# Antibody Fv variants against a DUF7344 domain-containing protein from Halobiforma

Target sequence: MAPALDGHDDRDDSQDRGSNGADGSTLPVDAVFDVLASSRRRAVIGHFLERSSADEVPIDDLVDAVARADESNRDAVEIDLRHHHLPALADYGIVALEWTNDRVRYRESPAVERCLEVAADSRLEST

Starting Fv, with heavy (HC) and light (LC) chains each numbered sequentially: VH: EVQLQQSGAEVVRSGASVKLSCTASGFSITSAAIHWVKQRPEKGLEWIGWISTRGLTLYVPKFQGKATMTADTSSNTAYLQLSSLTSEDTAVYYCNALYYDGDRLFDYWGQGTLVTVSA VL: DIVMTQSQKFMSTSVGDRVSITCKASQNVGIRVAWYQQKPGQSPKLMIYSASKRYTGVPDRFTGSGSGTDFTLTISNMQSEDLADYFCQQRGGSIYTFGAGTKLELK

Predicted starting complex, target first:
Amino acid sequence: MAPALDGHDDRDDSQDRGSNGADGSTLPVDAVFDVLASSRRRAVIGHFLERSSADEVPIDDLVDAVARADESNRDAVEIDLRHHHLPALADYGIVALEWTNDRVRYRESPAVERCLEVAADSRLEST
Amino acid sequence: EVQLQQSGAEVVRSGASVKLSCTASGFSITSAAIHWVKQRPEKGLEWIGWISTRGLTLYVPKFQGKATMTADTSSNTAYLQLSSLTSEDTAVYYCNALYYDGDRLFDYWGQGTLVTVSA
Amino acid sequence: DIVMTQSQKFMSTSVGDRVSITCKASQNVGIRVAWYQQKPGQSPKLMIYSASKRYTGVPDRFTGSGSGTDFTLTISNMQSEDLADYFCQQRGGSIYTFGAGTKLELK
């Protein structure tokens, strides 16, 4: 669980960065689980992963998508996304927020995407 | 250049209300989320809630009914109203503007307003 | 609500020391922890966000670490201007909460 506490804080340790190959940003397991713990955060990421979706959208598009999937009050979803989920995803590097333009851009999140794929497969094979 | 200027100290009677202001310069409050934070000397920092310029608010439950956050984009000012004041409301109140540009976070604080509630 | 516990209320230190201030969350907050410095008569100043990202203008001697529930702010080569109160804040829940603070004092 605490791989960040296990000494990978060392600036001369190139092992993790070399093994990832994609970028210099790897989410710790606790962050991956925090992302996955919220159906609304999963729905935001799912929206970006749709084949027809642009990788940058107005925040209102995400609010509409989540509210529809959640069958919830739109205002409550908007508060939750704007205050909690989108800032969290930005802190994790999964999205970039442009609050002056009210837009959200998706970035790669391979660990989270892989886990979402496994969760979807498990649901289909439910025991 | 970026500043959050808060209104001056207040001495108010128990049971009264007070309205504190937080005026932004160097940026538009429409670009930020405004947070309010209470600080009592022996009690540390307490987050009151968040207001967006779209009129959406989120309050910590203990502050619902006590605190009312509003914003006026034409004056670039956010407000915190405290009602039914008691001695527990004696504190410094900060406004804090928090926003993202890309994946970079910007964090600005006002200087704080001391509210003293007298019997 | 998510409780943030800073077990040390006071820490005595000397210029040049390495100081570690800890903060424990009552549940997983991922990396959504910030560290604030506050000096008497001043507003809080953001030092670290996202558990380990240094805010603009913060000296290299400040480092943040941790994820999940256990977080640490480390000041290497402590300087006299670093004497202040330090608060952790979690942003992992919908309601943000602060730790009670750790005051660094000169020994």

All structures and changes in binding described here come from prediction, not experiment.

## HC Leu58Val / LC Gly30Ser

This pair of mutations is predicted to impair binding, so the parent sequence stays. In CDR-H2, HC Leu58 rests against target His83, whereas the shorter valine only grazes target Ile79. In CDR-L1, LC Ser30 adds hydrogen bonds to target Asp34 and Tyr92, but the pose shifts and HC Trp50 also loses target Ile79. The lost packing may outweigh the new bonds.

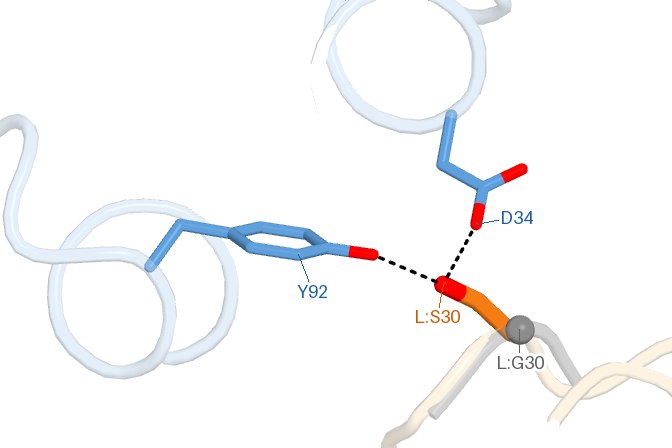
LC Gly30Ser near target Asp34 and Tyr92, with the old binder laid onto the new pose (old side chain gray, new orange, target residues blue). Here and below, any dashes link polar atoms that lie close in one sampled model; the text counts only contacts that most of the models share.

## LC Gly30Lys / LC Tyr96Val

Here binding is predicted to be greatly impaired, and the variant is discarded. LC Tyr96, in CDR-L3, normally lies against target His83, which valine may be too short to reach. Lysine might suit the acidic target residues near LC Gly30, but no reliable pose emerges to show what either side chain does.

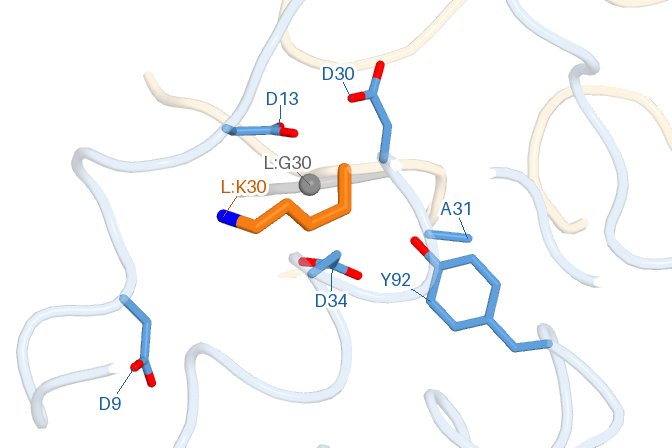
LC Gly30Lys with target Asp30, Ala31, Asp34 and Tyr92.

## HC Ile29Phe / LC Arg32Gln

These mutations are predicted to improve binding, and both enter the parent sequence. HC position 29, in CDR-H1, makes no lasting target contact either way. LC Arg32, in CDR-L1, forms a salt bridge with target Asp91 and lies across Pro87, Ala88 and Tyr92; glutamine keeps only Ala88. As the pose shifts, LC Asn28 and the LC Ile31 backbone gain hydrogen bonds to target Asp34 and Tyr92, respectively. A smaller, neutral residue may let the loop settle better, though the phenylalanine could contribute indirectly.

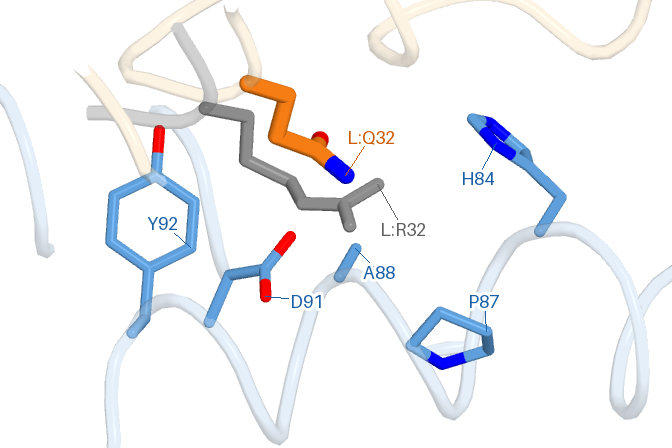
LC Arg32Gln beside target Pro87, Ala88, Asp91 and Tyr92.

## HC Phe29Ile / HC Tyr99Ile / HC Arg104Glu

The three together are predicted to impair binding and are not kept. In CDR-H3, HC Tyr99 packs against target Trp99, while isoleucine hardly reaches it. The pose moves, and CDR-H2 loses some packing. Removing a broad aromatic surface is a plausible cause, but the other two mutations, which make no persistent target contact, may also matter.

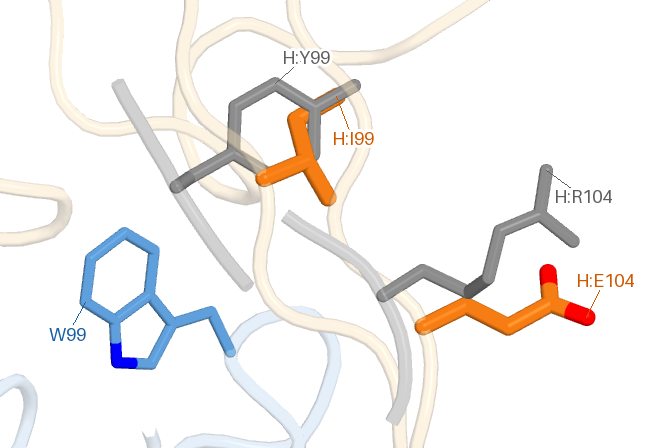
HC Arg104Glu and HC Tyr99Ile, shown with target Trp99.

## HC Ser28Thr / HC Thr57Ala

Binding is predicted to improve with this pair, which becomes part of the parent sequence. HC position 28, in CDR-H1, stays off the target, and HC position 57, in CDR-H2, only brushes target Ile79 before and after. The contacts do not explain the gain.

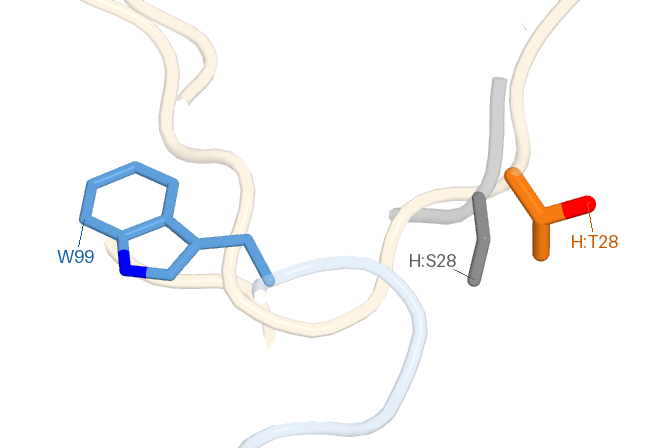
HC Ser28Thr, shown with target Trp99.

## HC Leu56Phe / HC Tyr100Asn / LC Arg54Asn

This variant is predicted to impair binding severely and is dropped. In the parent sequence, HC Tyr100 of CDR-H3 covers target Pro87, Ala90, Leu97 and Trp99 and hydrogen-bonds to Asp91. Asparagine can form hydrogen bonds but cannot replace that ring. Phenylalanine may also crowd the site of HC Leu56, against target Asp75, Glu78 and Ile79, while LC Arg54 has no stable contact to lose. Without a dependable pose, these explanations remain tentative.

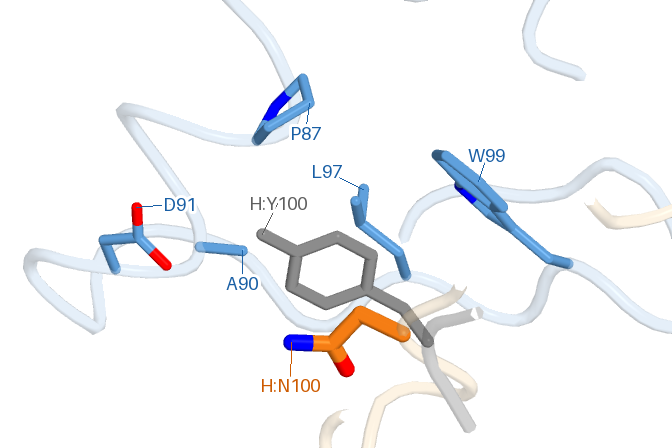
HC Tyr100Asn laid onto the earlier design's pose, among target Pro87, Ala90, Asp91, Leu97 and Trp99.

## HC Arg104Glu / LC Tyr96Trp

Combining these mutations is predicted to impair binding, leaving the parent sequence unchanged. LC Tyr96 packs against target His83 and hydrogen-bonds to its backbone; tryptophan still packs there but bonds to the histidine itself. The larger ring may fit less well. HC Glu104 remains out of contact, although reversing its charge could be unfavorable near an acidic target.

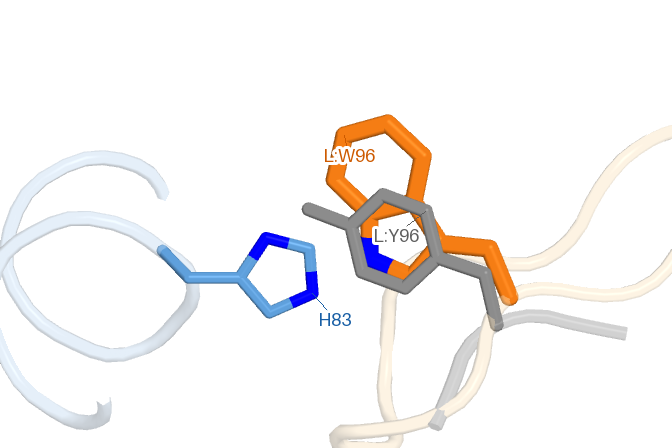
LC Tyr96Trp against target His83.

## HC Ala57Thr / LC Gln32Lys

A large impairment of binding is predicted, and neither mutation is retained. The Fv adopts a different pose: LC position 32 leaves target Ala88, and its lysine forms salt bridges with target Asp60 and Glu78, close to the like-charged Arg74. The restored HC Thr57 skims target Trp99 instead of Ile79. Since threonine was compatible with the earlier pose, lysine is the likelier cause of the move. New salt bridges need not mean a better complex.

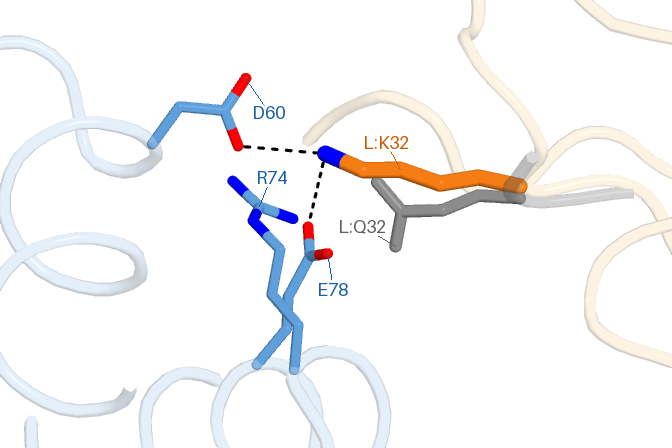
LC Gln32Lys near target Asp60, Arg74 and Glu78, with the old binder laid onto the new pose.

## HC Arg104Asn / LC Arg54Ser / LC Thr56Ile

These three are predicted to leave binding essentially unchanged, and the parent sequence stands. None of the positions, one in CDR-H3 and two in CDR-L2, holds a contact with the target before or after, and small gains and losses elsewhere seem to cancel. Neither arginine appears essential.

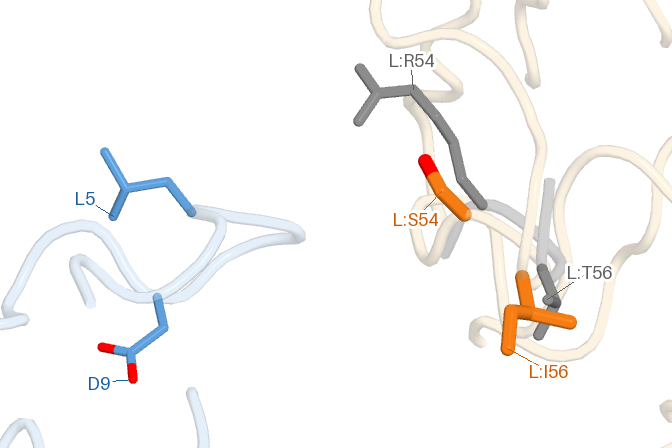
LC Arg54Ser and LC Thr56Ile, shown with target Leu5 and Asp9.

## HC Gly102Thr / LC Gly30Ala

Replacing both glycines is predicted to impair binding sharply, so the variant is set aside. HC Gly102, in CDR-H3, makes a backbone-to-backbone hydrogen bond with Leu97 on a target strand, and threonine preserves it. LC Ala30 gains packing on target Asp34, but the neighboring LC Ile31 loses its backbone bond to target Tyr92. Glycine allows backbone angles that other residues resist, so either loop may now be strained.

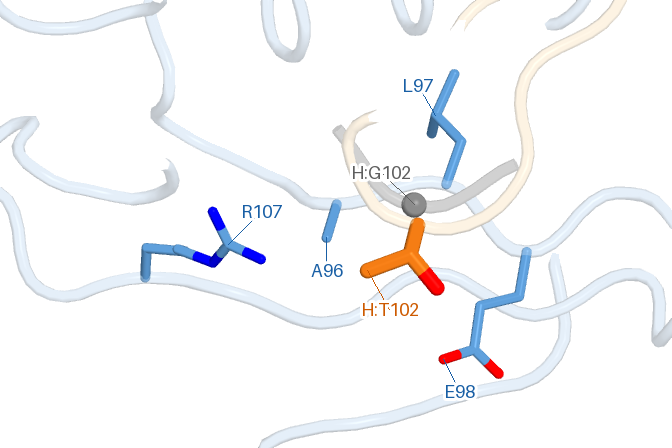
HC Gly102Thr beside target Ala96, Leu97, Glu98 and Arg107.

## LC Ile31Leu / LC Ser94Asn

This pair is predicted to impair binding and is not carried forward. LC Leu31 keeps the contacts with target Tyr92 and adds target Ala31. In CDR-L3, LC Ser94 hydrogen-bonds to target Asp80 and His84, and to His83 through its own backbone; asparagine loses the His84 bond. The pose shifts, and HC Tyr100, LC Asn28 and LC Ser50 each lose a hydrogen bond, probably outweighing the new contacts.

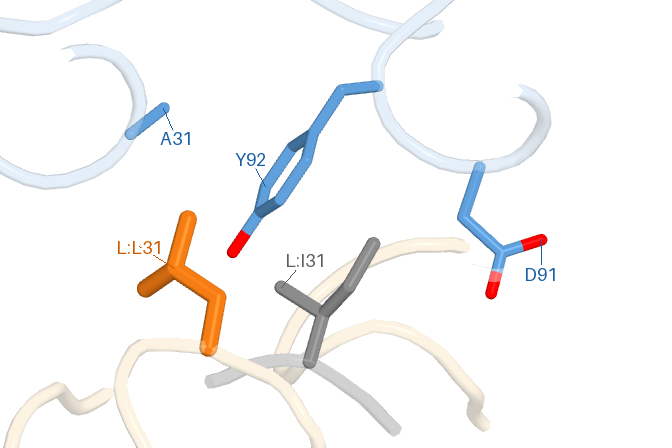
LC Ile31Leu with target Ala31, Asp91 and Tyr92.

## HC Tyr99Arg / LC Gly92Phe

Binding is predicted to be strongly impaired, and the parent sequence remains. HC Arg99 keeps the tyrosine's hydrogen bond to target Thr100 but not its packing on target Trp99, and HC Tyr100 loses its backbone bond to that tryptophan. As with isoleucine, the missing ring is a likely cost. LC Phe92 preserves the glycine's backbone bond to target His84, though its bulk may strain CDR-L3.

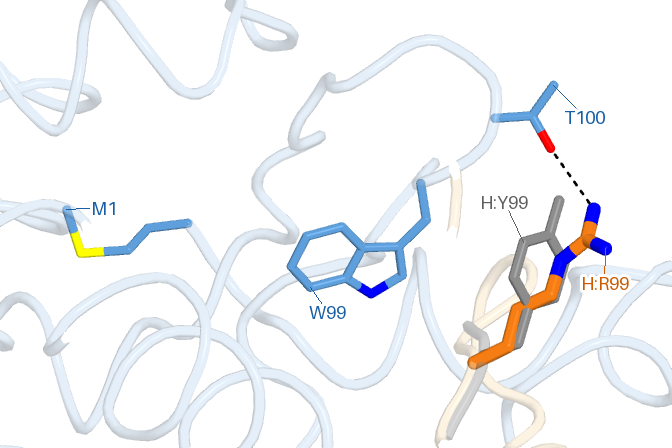
HC Tyr99Arg near target Trp99 and Thr100.

## HC Gly102Ser / LC Gly93Pro

These mutations are predicted to impair binding substantially, and both are discarded. HC Ser102 retains the backbone bond to target Leu97 and adds a hydrogen bond to target Glu98. LC position 93, in CDR-L3, makes only a glancing contact with target His84 as either residue. The contacts do not account for the loss; again, the loops may need glycine's conformational freedom, which proline especially restricts.

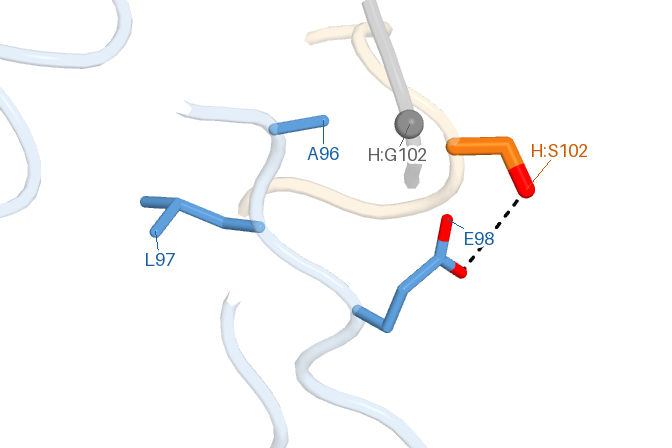
HC Gly102Ser beside target Ala96, Leu97 and Glu98.

## HC Leu58Ile / HC Leu98Val

Although conservative, this pair is predicted to impair binding markedly and is not adopted. HC Ile58 keeps the leucine's contact with target Ile79 and adds His83, while HC position 98, in CDR-H3, stays at the margin of target Trp99. The pose shifts, and LC Asn28 loses its bond to target Asp34. Both new residues branch next to the backbone, which may disturb the loops; the local contacts offer no explanation.

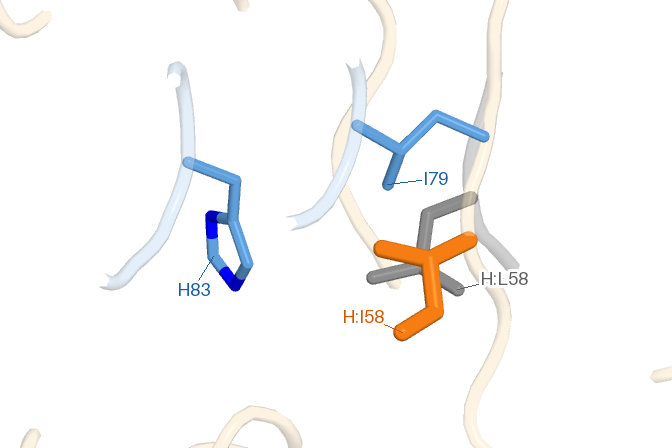
HC Leu58Ile against target Ile79 and His83.

## HC Ala33Gly / LC Ile95Leu / LC Tyr96Met

This combination is predicted to improve binding, and all three mutations are kept. LC Met96 gives up the tyrosine's hydrogen bond but still packs against target His83. HC Gly33, in CDR-H1, loses a marginal contact with target Trp99, and LC position 95 remains off the target. LC Gln32 gains a hydrogen bond to target Asp91 and packing on Tyr92, and LC Ser94 gains packing on target His84, though HC Tyr100 loses some. Flexible methionine may let the light chain seat better, but its contribution is not isolated.

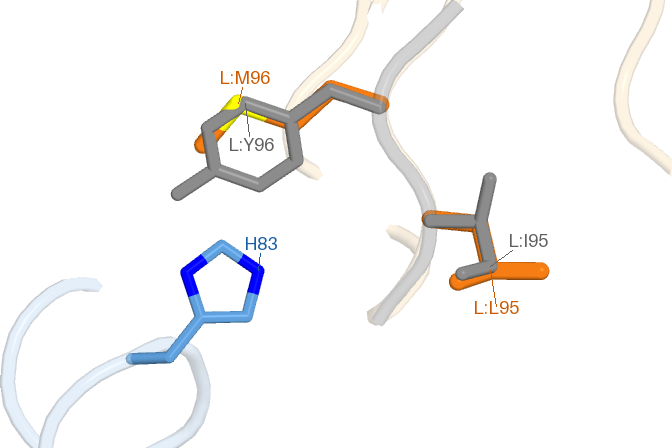
LC Tyr96Met and LC Ile95Leu, shown with target His83.

## The resulting design

The best design carries HC Ser28Thr / Ile29Phe / Ala33Gly / Thr57Ala and LC Arg32Gln / Ile95Leu / Tyr96Met. It is predicted to bind far better than the starting Fv, with a confidently modelled interface.

Its sequence: VH: EVQLQQSGAEVVRSGASVKLSCTASGFTFTSAGIHWVKQRPEKGLEWIGWISTRGLALYVPKFQGKATMTADTSSNTAYLQLSSLTSEDTAVYYCNALYYDGDRLFDYWGQGTLVTVSA VL: DIVMTQSQKFMSTSVGDRVSITCKASQNVGIQVAWYQQKPGQSPKLMIYSASKRYTGVPDRFTGSGSGTDFTLTISNMQSEDLADYFCQQRGGSLMTFGAGTKLELK

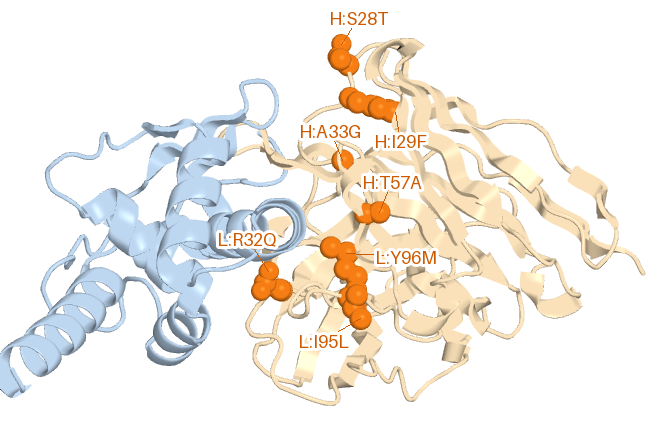
The whole final complex, with the target pale blue, the binder pale orange and side chains that differ from the start as orange spheres.

## What this target wants from a binder

The predictions favor hydrophobic cover for the target's helical Ile79 and His83, supplied by HC Trp47, Trp50, Leu56 and Leu58 and by LC Met96. Nearby, HC Arg54 pairs with target Asp75 and Glu78. They also favor aromatic residues in CDR-H3: HC Tyr99 against target Trp99, and HC Tyr100 across target Ala90, Asp91 and Leu97. Neutral polar residues suit the light-chain side, with LC Asn28 bonding to target Asp34, LC Gln32 and Ser50 to target Asp91, and LC Ser94 beside target His83 and His84.

Because every variant combines mutations, the cautions are inferences. The predictions favor keeping glycine at HC 102, which bonds to the target strand, and at LC 30, 92 and 93. They disfavor removing the rings at HC 99 and 100, valine or isoleucine at HC 58, glutamate at HC 104, a positive charge at LC 32, and valine or tryptophan at LC 96.